# Designing an antibody against an anti-anti-sigma factor from Kineococcus

## How the starting antibody sits

The target is an anti-anti-sigma factor from the bacterium Kineococcus, possibly one domain of it. Proteins of this family help bacteria control which genes are switched on.

Target: MTSNDAFSGPPGSVDVRLTGDHVVVCLAGEVDAYLGPDLVRCVDQALAARLPVVVEAARVTFMDSTGLGFLARLASRSGERRITLDGAPDVVRHLVHRARLDGMIDFTPAP

The binder is an antibody Fv, with a heavy chain (HC) and a light chain (LC). Residues are numbered sequentially along each chain shown.

Starting design: VH: QVQLVESGPGRVKPSQTLSLTCTVSGDSVSSPGYSWNWIRQPAGKELEWIGRIGPLGRTLYNPSLKSRVTISVDRSKNEFSLTLNSVTAADTAVYFCGRAFGGFELDYWGQGTLVTVSS VL: AIQMTQSPSTLSASVGDRVTITCRASQDIKHYLAWYQQKPGKAPKLLIYDADSLESGVPTRFSGSGSGTEFTLTISSLQPDDFASYYCQQLLEFGTFGRGTKVEIK

A model of the two together, with the target as the first chain:
């Protein structure tokens, strides 16, 4: 596990909010191991609602295997409900494809 | 075509600071999804990842070097730089800059520059 | 820290041989592994990413396989251009490289 001491500069973010009919997970910035604990908590929060999950990814500028692991855990633990990535930049779309998660994740069209 | 070119002094005295610059053409150091990396290889030895800087300036350093390493970016020149403090003979190596996709996958490398640390 | 054990250190082979190089990770890295080729005096070149995906422009005689902790690079029929050093790299934490395998003329 990568230590927080190994990173500097503005961290990325992950937040969860509940709408009336779905859960929104907001990813932004540089998504790496610094966010690990927050990502774990957000998987648990998102799944506890037992609603469809939308991941807003339009502000993601960078993602490594930590971010992909988060998406994989979220998608696999959603049961038959698929997760949706909203606004995913090309880099995120390519990473999801390379991680072989296409069959578990739906994309909304780019804005 | 993306090209990366290292520049800097080829010789540094022990206890001084090694400084290198990588000039990037064919891509932007701010491009989403890519990080800009330094890697080194002592003669006939293994590759060692030094660190990276991301599109928003966030850095990650090899823990074994963290206390001595700084990586920075100059967006106006489309360059990124390595500073390694308090060098010893063990820091003698060929230094490469590289572009990584997905965190650590290095798809473009510079040609490398030899830095010799000698008294 | 994730450690990469690469074997063999040196491999003597002839043109036309099937060559197999192995990389083992100290912990599960799933499919997050890359392979590089390096010729003397040159920068490494990406061959394989995500354990088994061939980089654009790399000859199809190169293939990668494995997941978890055990990975293999195979050259199905060694060519003169393939005498080089090969490195694996785990892509999870700090991008640690294997120590390399030098493929030499027998």
């Amino acid at each position: 596990m990568t230590s927080n001491d190994a990173f500097s500069g503005p961290p990325g973010s992950v937040d969860v909010r509940l709408t009336g009919d779905h859960v929104v997970v907001c990813l932004a910035g540089e998504v790496d191991a610094y966010l690990g604990p927050d990502l774990v908590r957000c998987v648990d929060q998102a799944l506890a609602a037992r609603l469809p999950v939308v991941v807003e990814a339009a502000r993601v500028t960078f993602m490594d295997s930590t971010g992909l692991g988060f998406l994989a855990r979220l998608a696999s633990r959603s049961g038959e409900r698929r997760i949706t990535l909203d606004g995913a930049p090309d880099v995120v779309r390519h990473l999801v494809h390379r991680a072989r998660l296409d069959g578990m994740i739906d994309f909304t069209p780019a804005p | 075509q993306v090209q990366l070119v290292e520049s800097g002094p080829g010789r540094v005295k022990p206890s001084q600071t090694l400084s290198l610059t990588c000039t990037v053409s064919g891509d932007s150091v701010s491009s989403p999804g890519y990080s800009w990396n330094w890697i080194r290889q002592p003669a006939g030895k293994e590759l060692e990842w030094i660190g990276r800087i991301g599109p928003l300036g966030r850095t990650l350093y090899n823990p074994s070097l963290k206390s001595r390493v700084t990586i920075s970016v100059d967006r106006s020149k489309n360059e990124f730089s390595l500073t390694l403090n308090s060098v010893t003979a063990a820091d003698t190596a060929v230094y490469f800059c590289g572009r990584a996709f997905g965190g650590f996958e290095l798809d473009y490398w510079g040609q490398g520059t030899l830095v010799t640390v000698s008294s | 820290a994730i450690q990469m054990t690469q074997s063999p250190s040196t491999l003597s082979a002839s043109v036309g041989d099937r060559v197999t190089i192995t990389c083992r990770a100290s912990q599960d890295i799933k499919h997050y592994l890359a392979w590089y080729q390096q010729k003397p005096g040159k920068a490494p070149k990406l061959l394989i990413y995500d354990a088994d995906s061939l980089e654009s422009g790399v000859p199809t005689r190169f293939s990668g396989s494995g997941s978890g902790t055990e990975f293999t690079l195979t050259i199905s029929s060694l060519q003169p251009d393939d005498f080089a050093s090969y490195y694996c790299q785990q892509l999870l934490e700090f991008g640690t490289f294997g120590r390399g395998t030098k493929v030499e003329i027998k």

Every structure and every binding outcome below comes from a computer model; nothing was measured in a lab.

In the starting pose the HC does most of the work. CDR-H2 runs along the target's N-terminal segment, where HC Arg58 forms a salt bridge with target Asp32, H-bonds through its side chain to the backbone of Gly9, and packs on Phe7, Pro11, Glu30 and Tyr34. HC Leu60 packs on target Ala6 and Phe7. At the tip of the loop, HC Pro55 and Leu56 lie against target Glu30 and Thr61. CDR-H1 meets target Thr61 and Phe62, while HC Phe101 in CDR-H3 packs on a helix containing Val91, His94, Leu95 and Arg98. The LC sits at the edge, with LC Asp50 and Asp52 paired with target Arg98 and Arg100.

Each step tests one or two mutations on the parent, the best design so far.

## HC Arg58 and its surroundings

Can two aromatic side chains, R58F + L60W in the HC, serve this stretch of CDR-H2? The calculation strongly disfavors the pair, and the starting design remains the parent. HC Arg58 had its salt bridge to target Asp32 and HC Leu60 its packing on Ala6 and Phe7; with Phe and Trp in place, the model finds no dependable pose. Phe cannot replace the lost positive charge, which may matter beside Asp32, but the two mutations are not separated here.

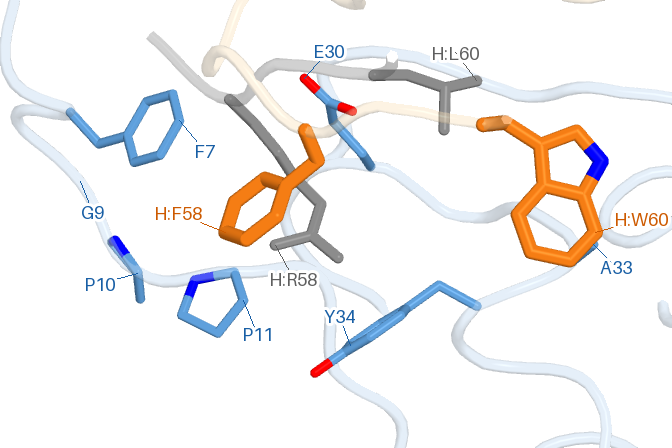
HC R58F + L60W near target Phe7, Pro11, Glu30 and Tyr34, with the old side chains gray, the new ones orange and the target's residues blue. These views use one predicted model apiece and draw its polar contacts as dashes; the text counts only contacts that most of the models share.

Would an aromatic ring carrying a hydroxyl do at position 58, in HC R58Y + LC H31Y? Predicted affinity decreases sharply, so the parent is unchanged. Tyr is polar at its tip but does not carry arginine's positive charge, a likely handicap next to target Asp32. LC His31, in CDR-L1, only just reached target Arg98 and Ala99, so it had little contact to lose. No confident placement of the new pair emerges, and the blame cannot be assigned firmly.

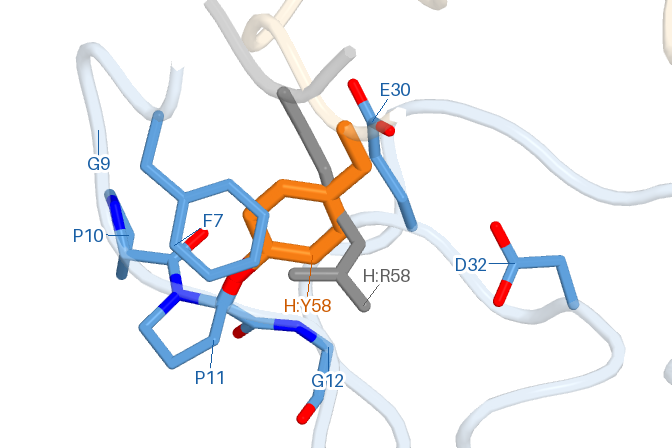
HC R58Y near target Phe7, Gly9, Pro11, Glu30 and Asp32.

What if position 58 keeps its positive charge while the LC changes too, as in HC R58K + LC Y49D? There is a large predicted loss, and the parent stays. LC Tyr49 had packed on target Arg98, and HC Arg58 had its full set of contacts around Asp32. Simple charge does not explain the result: Lys is still positive, and Asp would bring a negative charge toward Arg98. The pose becomes unreliable, and the contacts do not say which mutation is responsible.

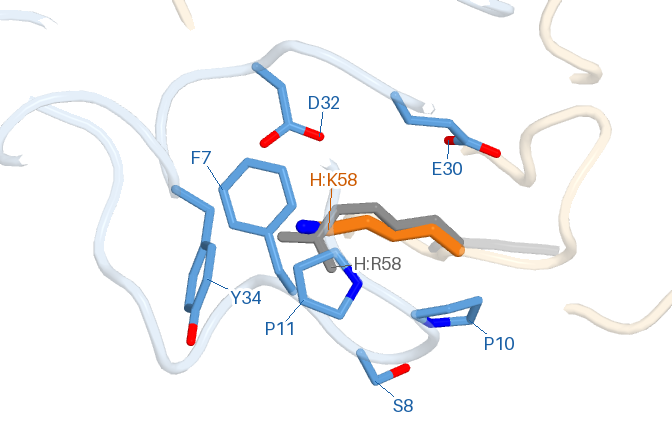
HC R58K laid onto the parent's pose, near target Phe7, Pro11, Glu30, Asp32 and Tyr34.

## CDR-H1 and the Thr61–Phe62 edge

How much does the tyrosine at HC position 34 contribute, if Y34M replaces it? Computed binding is essentially unchanged, so the mutation is not carried forward. HC Tyr34 sits in CDR-H1 and only grazes target Phe62, and Met does the same. Elsewhere the contacts reshuffle: HC Phe104 gains packing on target Ser65 and LC His31 reaches Arg98 and Ala99, while HC Pro32 and Leu56 lose Thr61 and HC Phe101 loses Arg98. With so little direct contact at position 34, a near-neutral outcome is plausible.

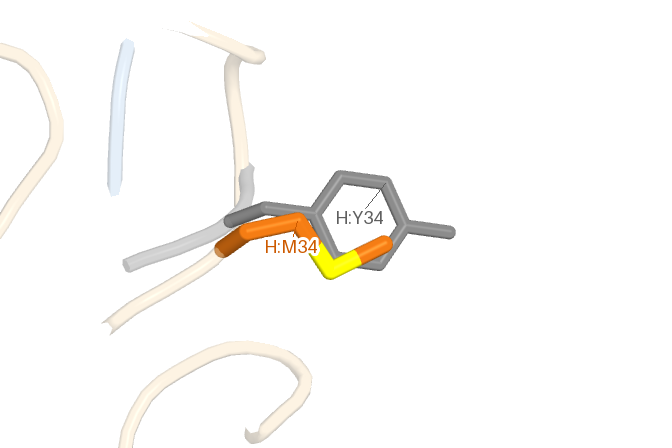
HC Y34M, with no target residue close enough to be drawn.

Can two small changes, HC G33A + L56V, be absorbed where CDR-H1 and CDR-H2 meet the target? They are heavily disfavored by the calculation, and the starting design is still the parent. HC Gly33 shared a backbone-to-backbone H-bond with target Thr61. HC Leu56 packed on Glu30 and Thr61 and made a backbone H-bond to Glu30. The model cannot settle on a pose for the variant. The extra methyl of Ala may crowd a close backbone contact, though Val56 could equally be at fault.

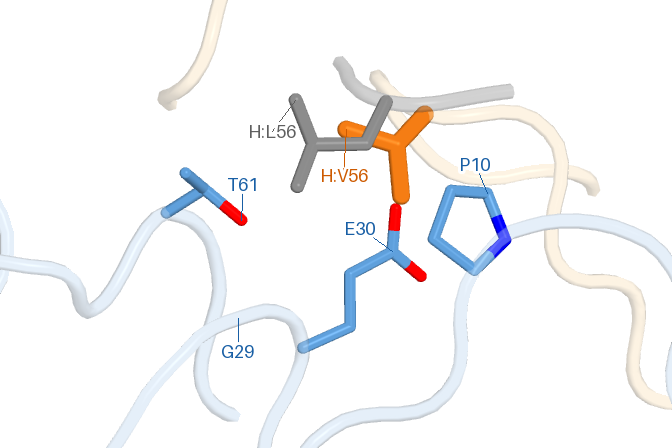
HC L56V near target Pro10, Gly29, Glu30 and Thr61.

## Where CDR-H2 and CDR-H3 share the load

What happens when one loop gives up a charge and another gains a side chain, in HC R58M + G102H? Predicted affinity increases, and both mutations are carried into the new parent. Met58 loses the salt bridge to target Asp32 and the contacts with Phe7 and Gly9, but keeps packing on Pro11, Glu30 and Tyr34 and adds a backbone H-bond to Glu30.

In CDR-H3, HC Gly102 had hardly touched the target. His102 packs on target Phe62, Val91 and Leu95, and its side chain H-bonds to the backbone of Met63 and Val91. The whole pose shifts, costing HC Thr59 its backbone pairing with Ser8 and HC Leu60 its packing on Ala6. A larger, polar side chain at 102 probably helps offset what is lost at 58, but the two effects are not isolated.

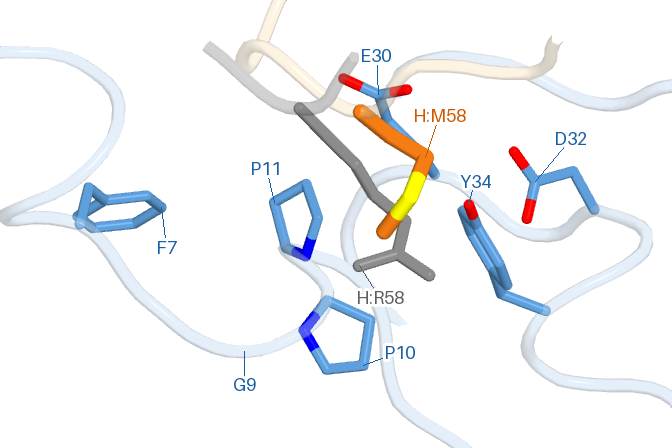
HC R58M near target Phe7, Gly9, Pro11, Glu30, Asp32 and Tyr34.

## The tip of CDR-H2

Can the tip of the loop be rebuilt with HC P55L + L56E? The calculation shows a large drop in binding, leaving the parent as it was. HC Pro55 had packed on target Glu30 and Phe62, and HC Leu56 on Pro11, Gly29 and Glu30. None of these contacts can be traced in the variant, because its pose is not trustworthy. Leu is more flexible than Pro and may hold the tip less firmly, but a new acid arrives beside Glu30 at the same time.

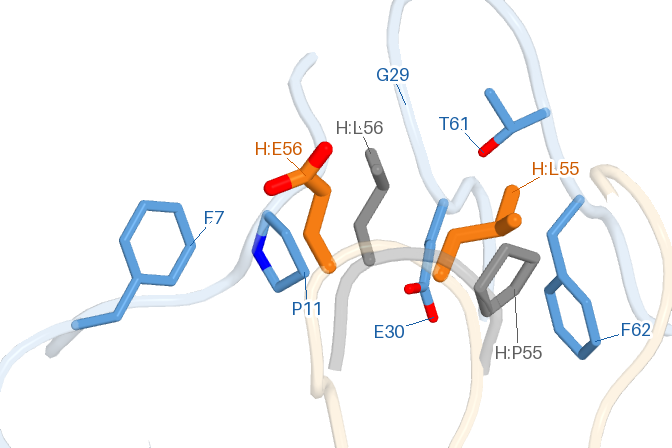
HC P55L + L56E laid onto the parent's pose, near target Pro11, Glu30, Thr61 and Phe62.

And if HC L56E is made alone, with Pro55 left in place? It is favored by the calculation and joins the parent. Glu56 keeps the packing on target Pro11, Gly29 and Glu30 and the backbone H-bond to Glu30. It also packs on Thr61 and forms an H-bond with it, and neighboring HC Pro55 now packs on Thr61 too. A polar side chain that can H-bond to Thr61 may outweigh the awkwardness of an acid near Glu30. The result also shows that Glu56 by itself does not explain the previous loss, which points to Leu55 or to the combination.

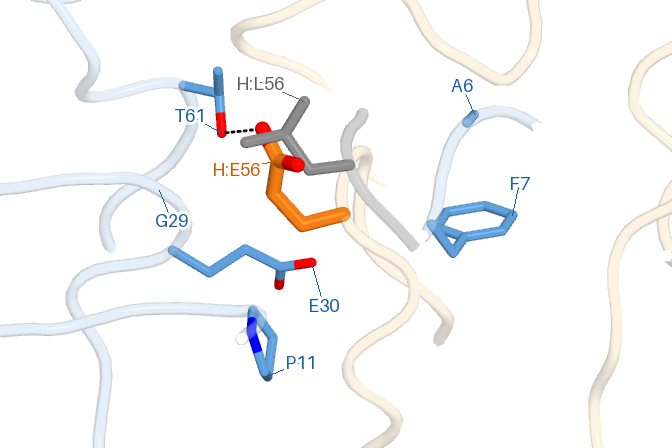
HC L56E near target Pro11, Gly29, Glu30 and Thr61.

## Pro55, CDR-H3 and the glycines

Can two packing residues be swapped together, in HC P55A + F104P? A steep fall in computed binding follows, and the parent is kept. HC Pro55 packed on target Glu30, Thr61 and Phe62, while HC Phe104, in CDR-H3, packed on Asp64, Ser65, Leu68 and Leu95. Ala offers less surface and Pro has no aromatic ring, so poorer packing is a reasonable guess. The variant has no reliable pose, and the two sites cannot be told apart.

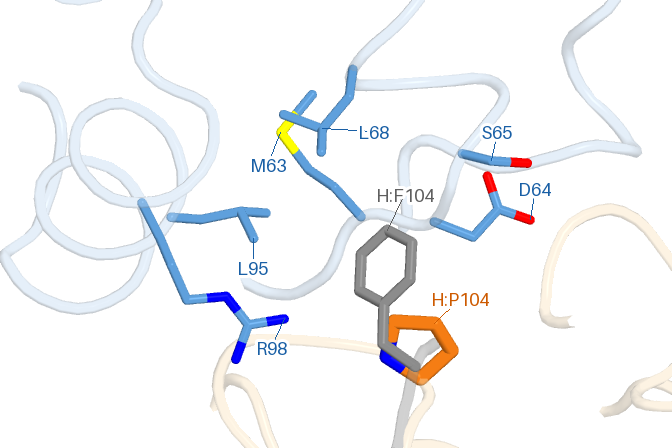
HC F104P laid onto the parent's pose, near target Asp64, Ser65, Leu68 and Leu95.

Is there room for a side chain at the neighboring glycine, with HC G103D? This single mutation is strongly disfavored by the calculation, and the parent does not change. HC Gly103 shares a backbone-to-backbone H-bond with target Met63, in the loop that also holds Asp64. Asp adds both bulk and negative charge close to that acid, which may be what the site resists. The model loses its confident pose.

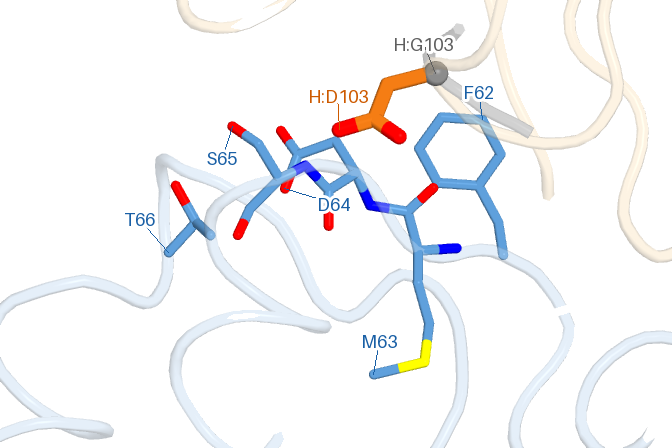
HC G103D laid onto the parent's pose, near target Phe62, Met63, Asp64 and Ser65.

What about two residues that lie near the target but scarcely contact it, in HC Y34W + G54A? Predicted affinity falls a long way, so neither mutation is kept. HC Tyr34 is only close to target Phe62, and HC Gly54, in CDR-H2, only close to Glu30. Such slight contacts do not explain so large a loss, and with no dependable pose for the variant, the cause stays open.

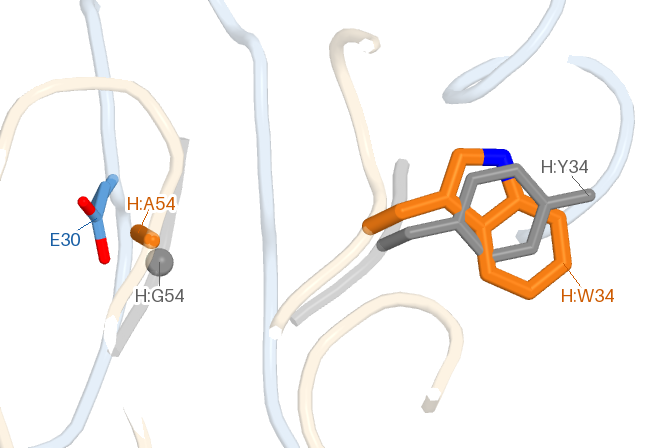
HC Y34W + G54A laid onto the parent's pose, near target Glu30.

Can a branched side chain replace the glycine next to position 58, as in HC G57V? The model predicts a large loss, and the parent stands. HC Gly57 makes a backbone H-bond to target Glu30. Val is much bulkier, and that bulk may be hard to fit where the backbone itself comes so close to the target. No well-defined pose survives the change.

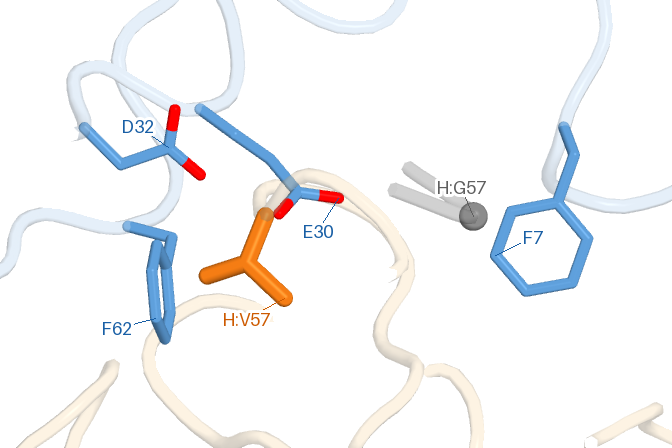
HC G57V laid onto the parent's pose, near target Phe7, Glu30, Asp32 and Phe62.

## CDR-H2 along the N-terminal segment

With His102 and Glu56 in place, what does HC M58R + L60Y do? Computed binding goes up, and both mutations enter the parent. Arg58 regains the salt bridge to target Asp32, the side-chain H-bond to the backbone of Gly9 and packing on Phe7, while keeping its backbone H-bond to Glu30. Tyr60 packs on Ala6 and Phe7, where Leu60 had packed on Tyr34.

The pose shifts again. HC Thr59 and Tyr61 recover backbone pairing with target Ser8 and Ala6, while HC Arg52 loses its salt bridge to Asp64, Glu56 its packing on Pro11, and Gly57 its H-bond to Glu30. The returning positive charge beside Asp32 is a likely contributor, but Tyr60 arrived with it.

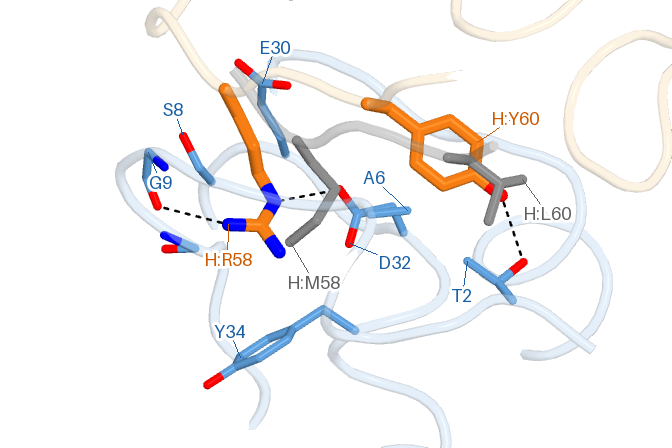
HC M58R + L60Y near target Ala6, Ser8, Gly9, Pro11, Glu30, Asp32 and Tyr34.

## The flanks: CDR-H1 and the light chain

Does the edge of the interface respond to HC P32D + LC D50V? The predicted affinity is about level with the parent's, which is retained. HC Asp32 still packs on target Thr61, as Pro32 did. LC Val50 gives up the salt bridge to target Arg98 and is left only near it. In exchange, HC Arg52 regains a salt bridge with Asp64 and LC Ser53 forms an H-bond with Arg100. These new polar contacts may balance the lost one.

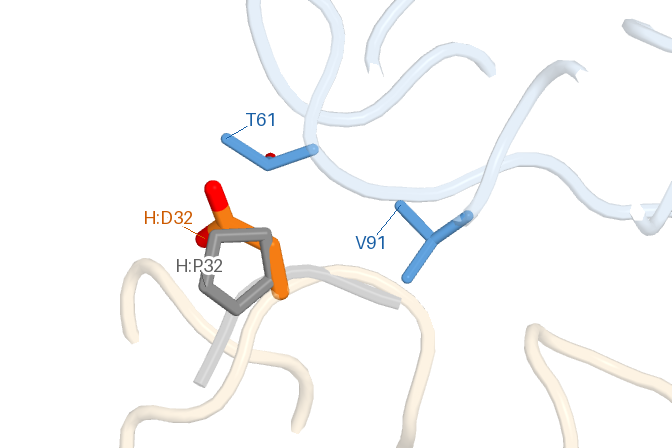
HC P32D near target Thr61 and Val91.

## Pro55 and Phe104 again

Would an acid at the tip and an aliphatic side chain in CDR-H3 be accepted, in HC P55D + F104L? The pair brings a large predicted loss, and the parent holds. HC Pro55 was packing on target Glu30, Thr61 and Phe62, and HC Phe104 on Asp64, Ser65, Leu68 and Leu95. Asp would put a negative charge near Glu30, and Leu keeps the oil but not the ring. Either could contribute; the pose is too uncertain to decide.

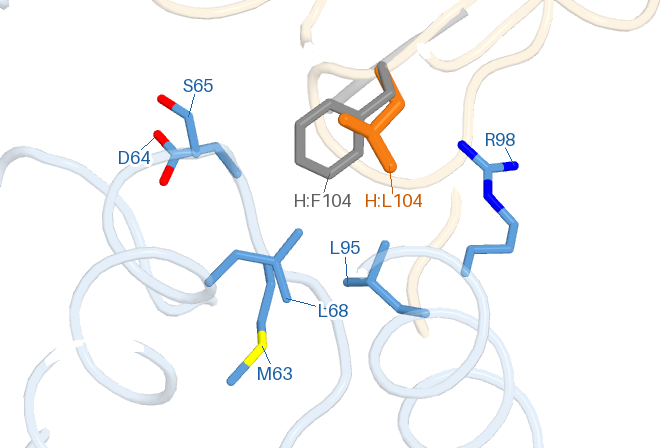
HC F104L laid onto the parent's pose, near target Asp64, Ser65, Leu68 and Leu95.

## Back along CDR-H2

Is arginine itself needed at position 58, or only its charge, if HC R58K is made alone? Computed binding barely moves, and the parent keeps Arg58. Lys58 holds the salt bridge to target Asp32, the backbone H-bond to Glu30 and packing on Phe7, Pro11, Glu30 and Tyr34. It gives up the side-chain H-bond to Gly9. Retaining the positive charge may be enough here. The earlier loss with Lys58 came alongside LC Y49D and in a different parent, so it need not be due to Lys.

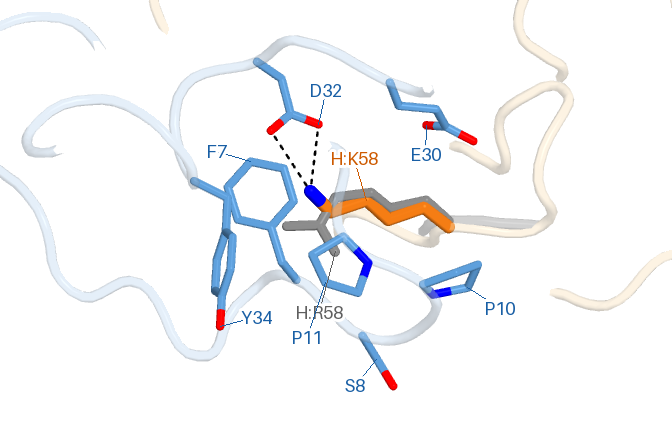
HC R58K near target Phe7, Pro11, Glu30, Asp32 and Tyr34.

Does a tyrosine at 58 fare differently in this improved parent, in HC S35N + R58Y? The calculation strongly disfavors the combination, and the parent is untouched. HC Ser35, in CDR-H1, packed on target Phe62, and Arg58 had its full network. Tyr lacks the charge to pair with Asp32, and Asn is larger than Ser; either may hurt. The variant has no convincing pose.

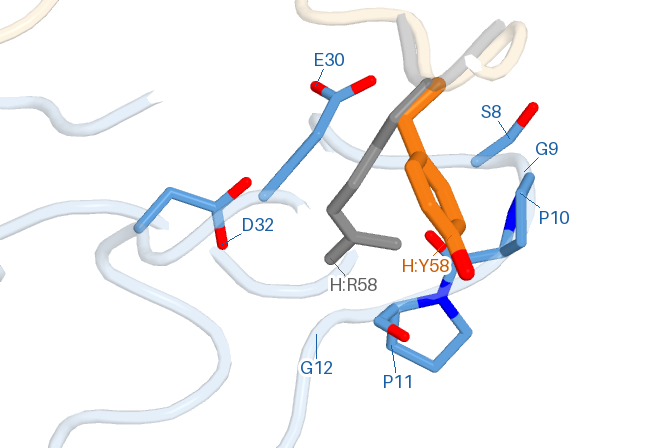
HC R58Y laid onto the parent's pose, near target Gly9, Pro11, Glu30 and Asp32.

Does HC position 60 need its aromatic ring, if Y60V trims it? The outcome is on par with the parent, which keeps Tyr60. Val60 still packs on target Phe7 but loses Ala6, and HC Thr59 loses one H-bond to Ser8. Keeping a nonpolar contact with Phe7 may be sufficient at this position.

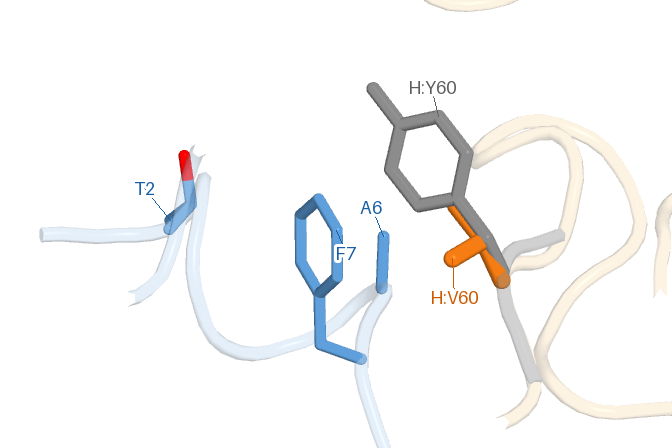
HC Y60V near target Ala6 and Phe7.

## The best design and what this target wants

The best design is the parent that emerged from HC M58R + L60Y. It differs from the start by three HC mutations, L56E, L60Y and G102H, with Arg58 back in its original place, and its predicted gain over the start is large.

Final design: VH: QVQLVESGPGRVKPSQTLSLTCTVSGDSVSSPGYSWNWIRQPAGKELEWIGRIGPEGRTYYNPSLKSRVTISVDRSKNEFSLTLNSVTAADTAVYFCGRAFHGFELDYWGQGTLVTVSS VL: AIQMTQSPSTLSASVGDRVTITCRASQDIKHYLAWYQQKPGKAPKLLIYDADSLESGVPTRFSGSGSGTEFTLTISSLQPDDFASYYCQQLLEFGTFGRGTKVEIK

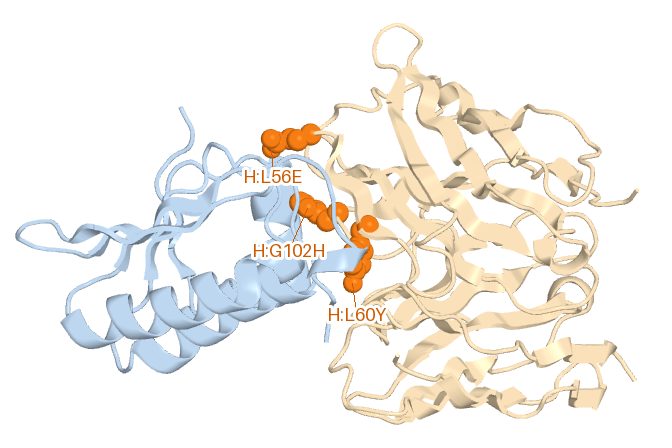
The whole final complex, with the target pale blue, the binder pale orange and the side chains that differ from the start shown as orange spheres.

The predictions favor an HC-led interface. At HC 58, beside target Asp32, they favor a long, positively charged side chain: Arg is in the best design and Lys does about as well there. Phe and Tyr appear only in losing pairs, so the case against them is suggestive. Met was part of a winning pair, so charge at 58 is not an absolute requirement.

At HC 56, Glu is the best-supported single change, adding an H-bond to target Thr61. At HC 102, His fills space between target Phe62, Val91 and Leu95 and H-bonds to the nearby backbone, though its benefit was never tested apart from R58M. HC 60 seems undemanding: Tyr and Val score alike, both touching Phe7.

The predictions also favor leaving some residues alone. Gly57 and Gly103 sit where the HC backbone meets the target, and Val or Asp there is costly. Replacements of HC Pro55 and Phe104 lost every time, but always in company, so keeping the proline and the aromatic ring is the cautious choice. Changes to HC Gly33, Ser35 and Gly54 carry the same doubt. The edge is more forgiving: HC Y34M was neutral, as was the pair HC P32D + LC D50V.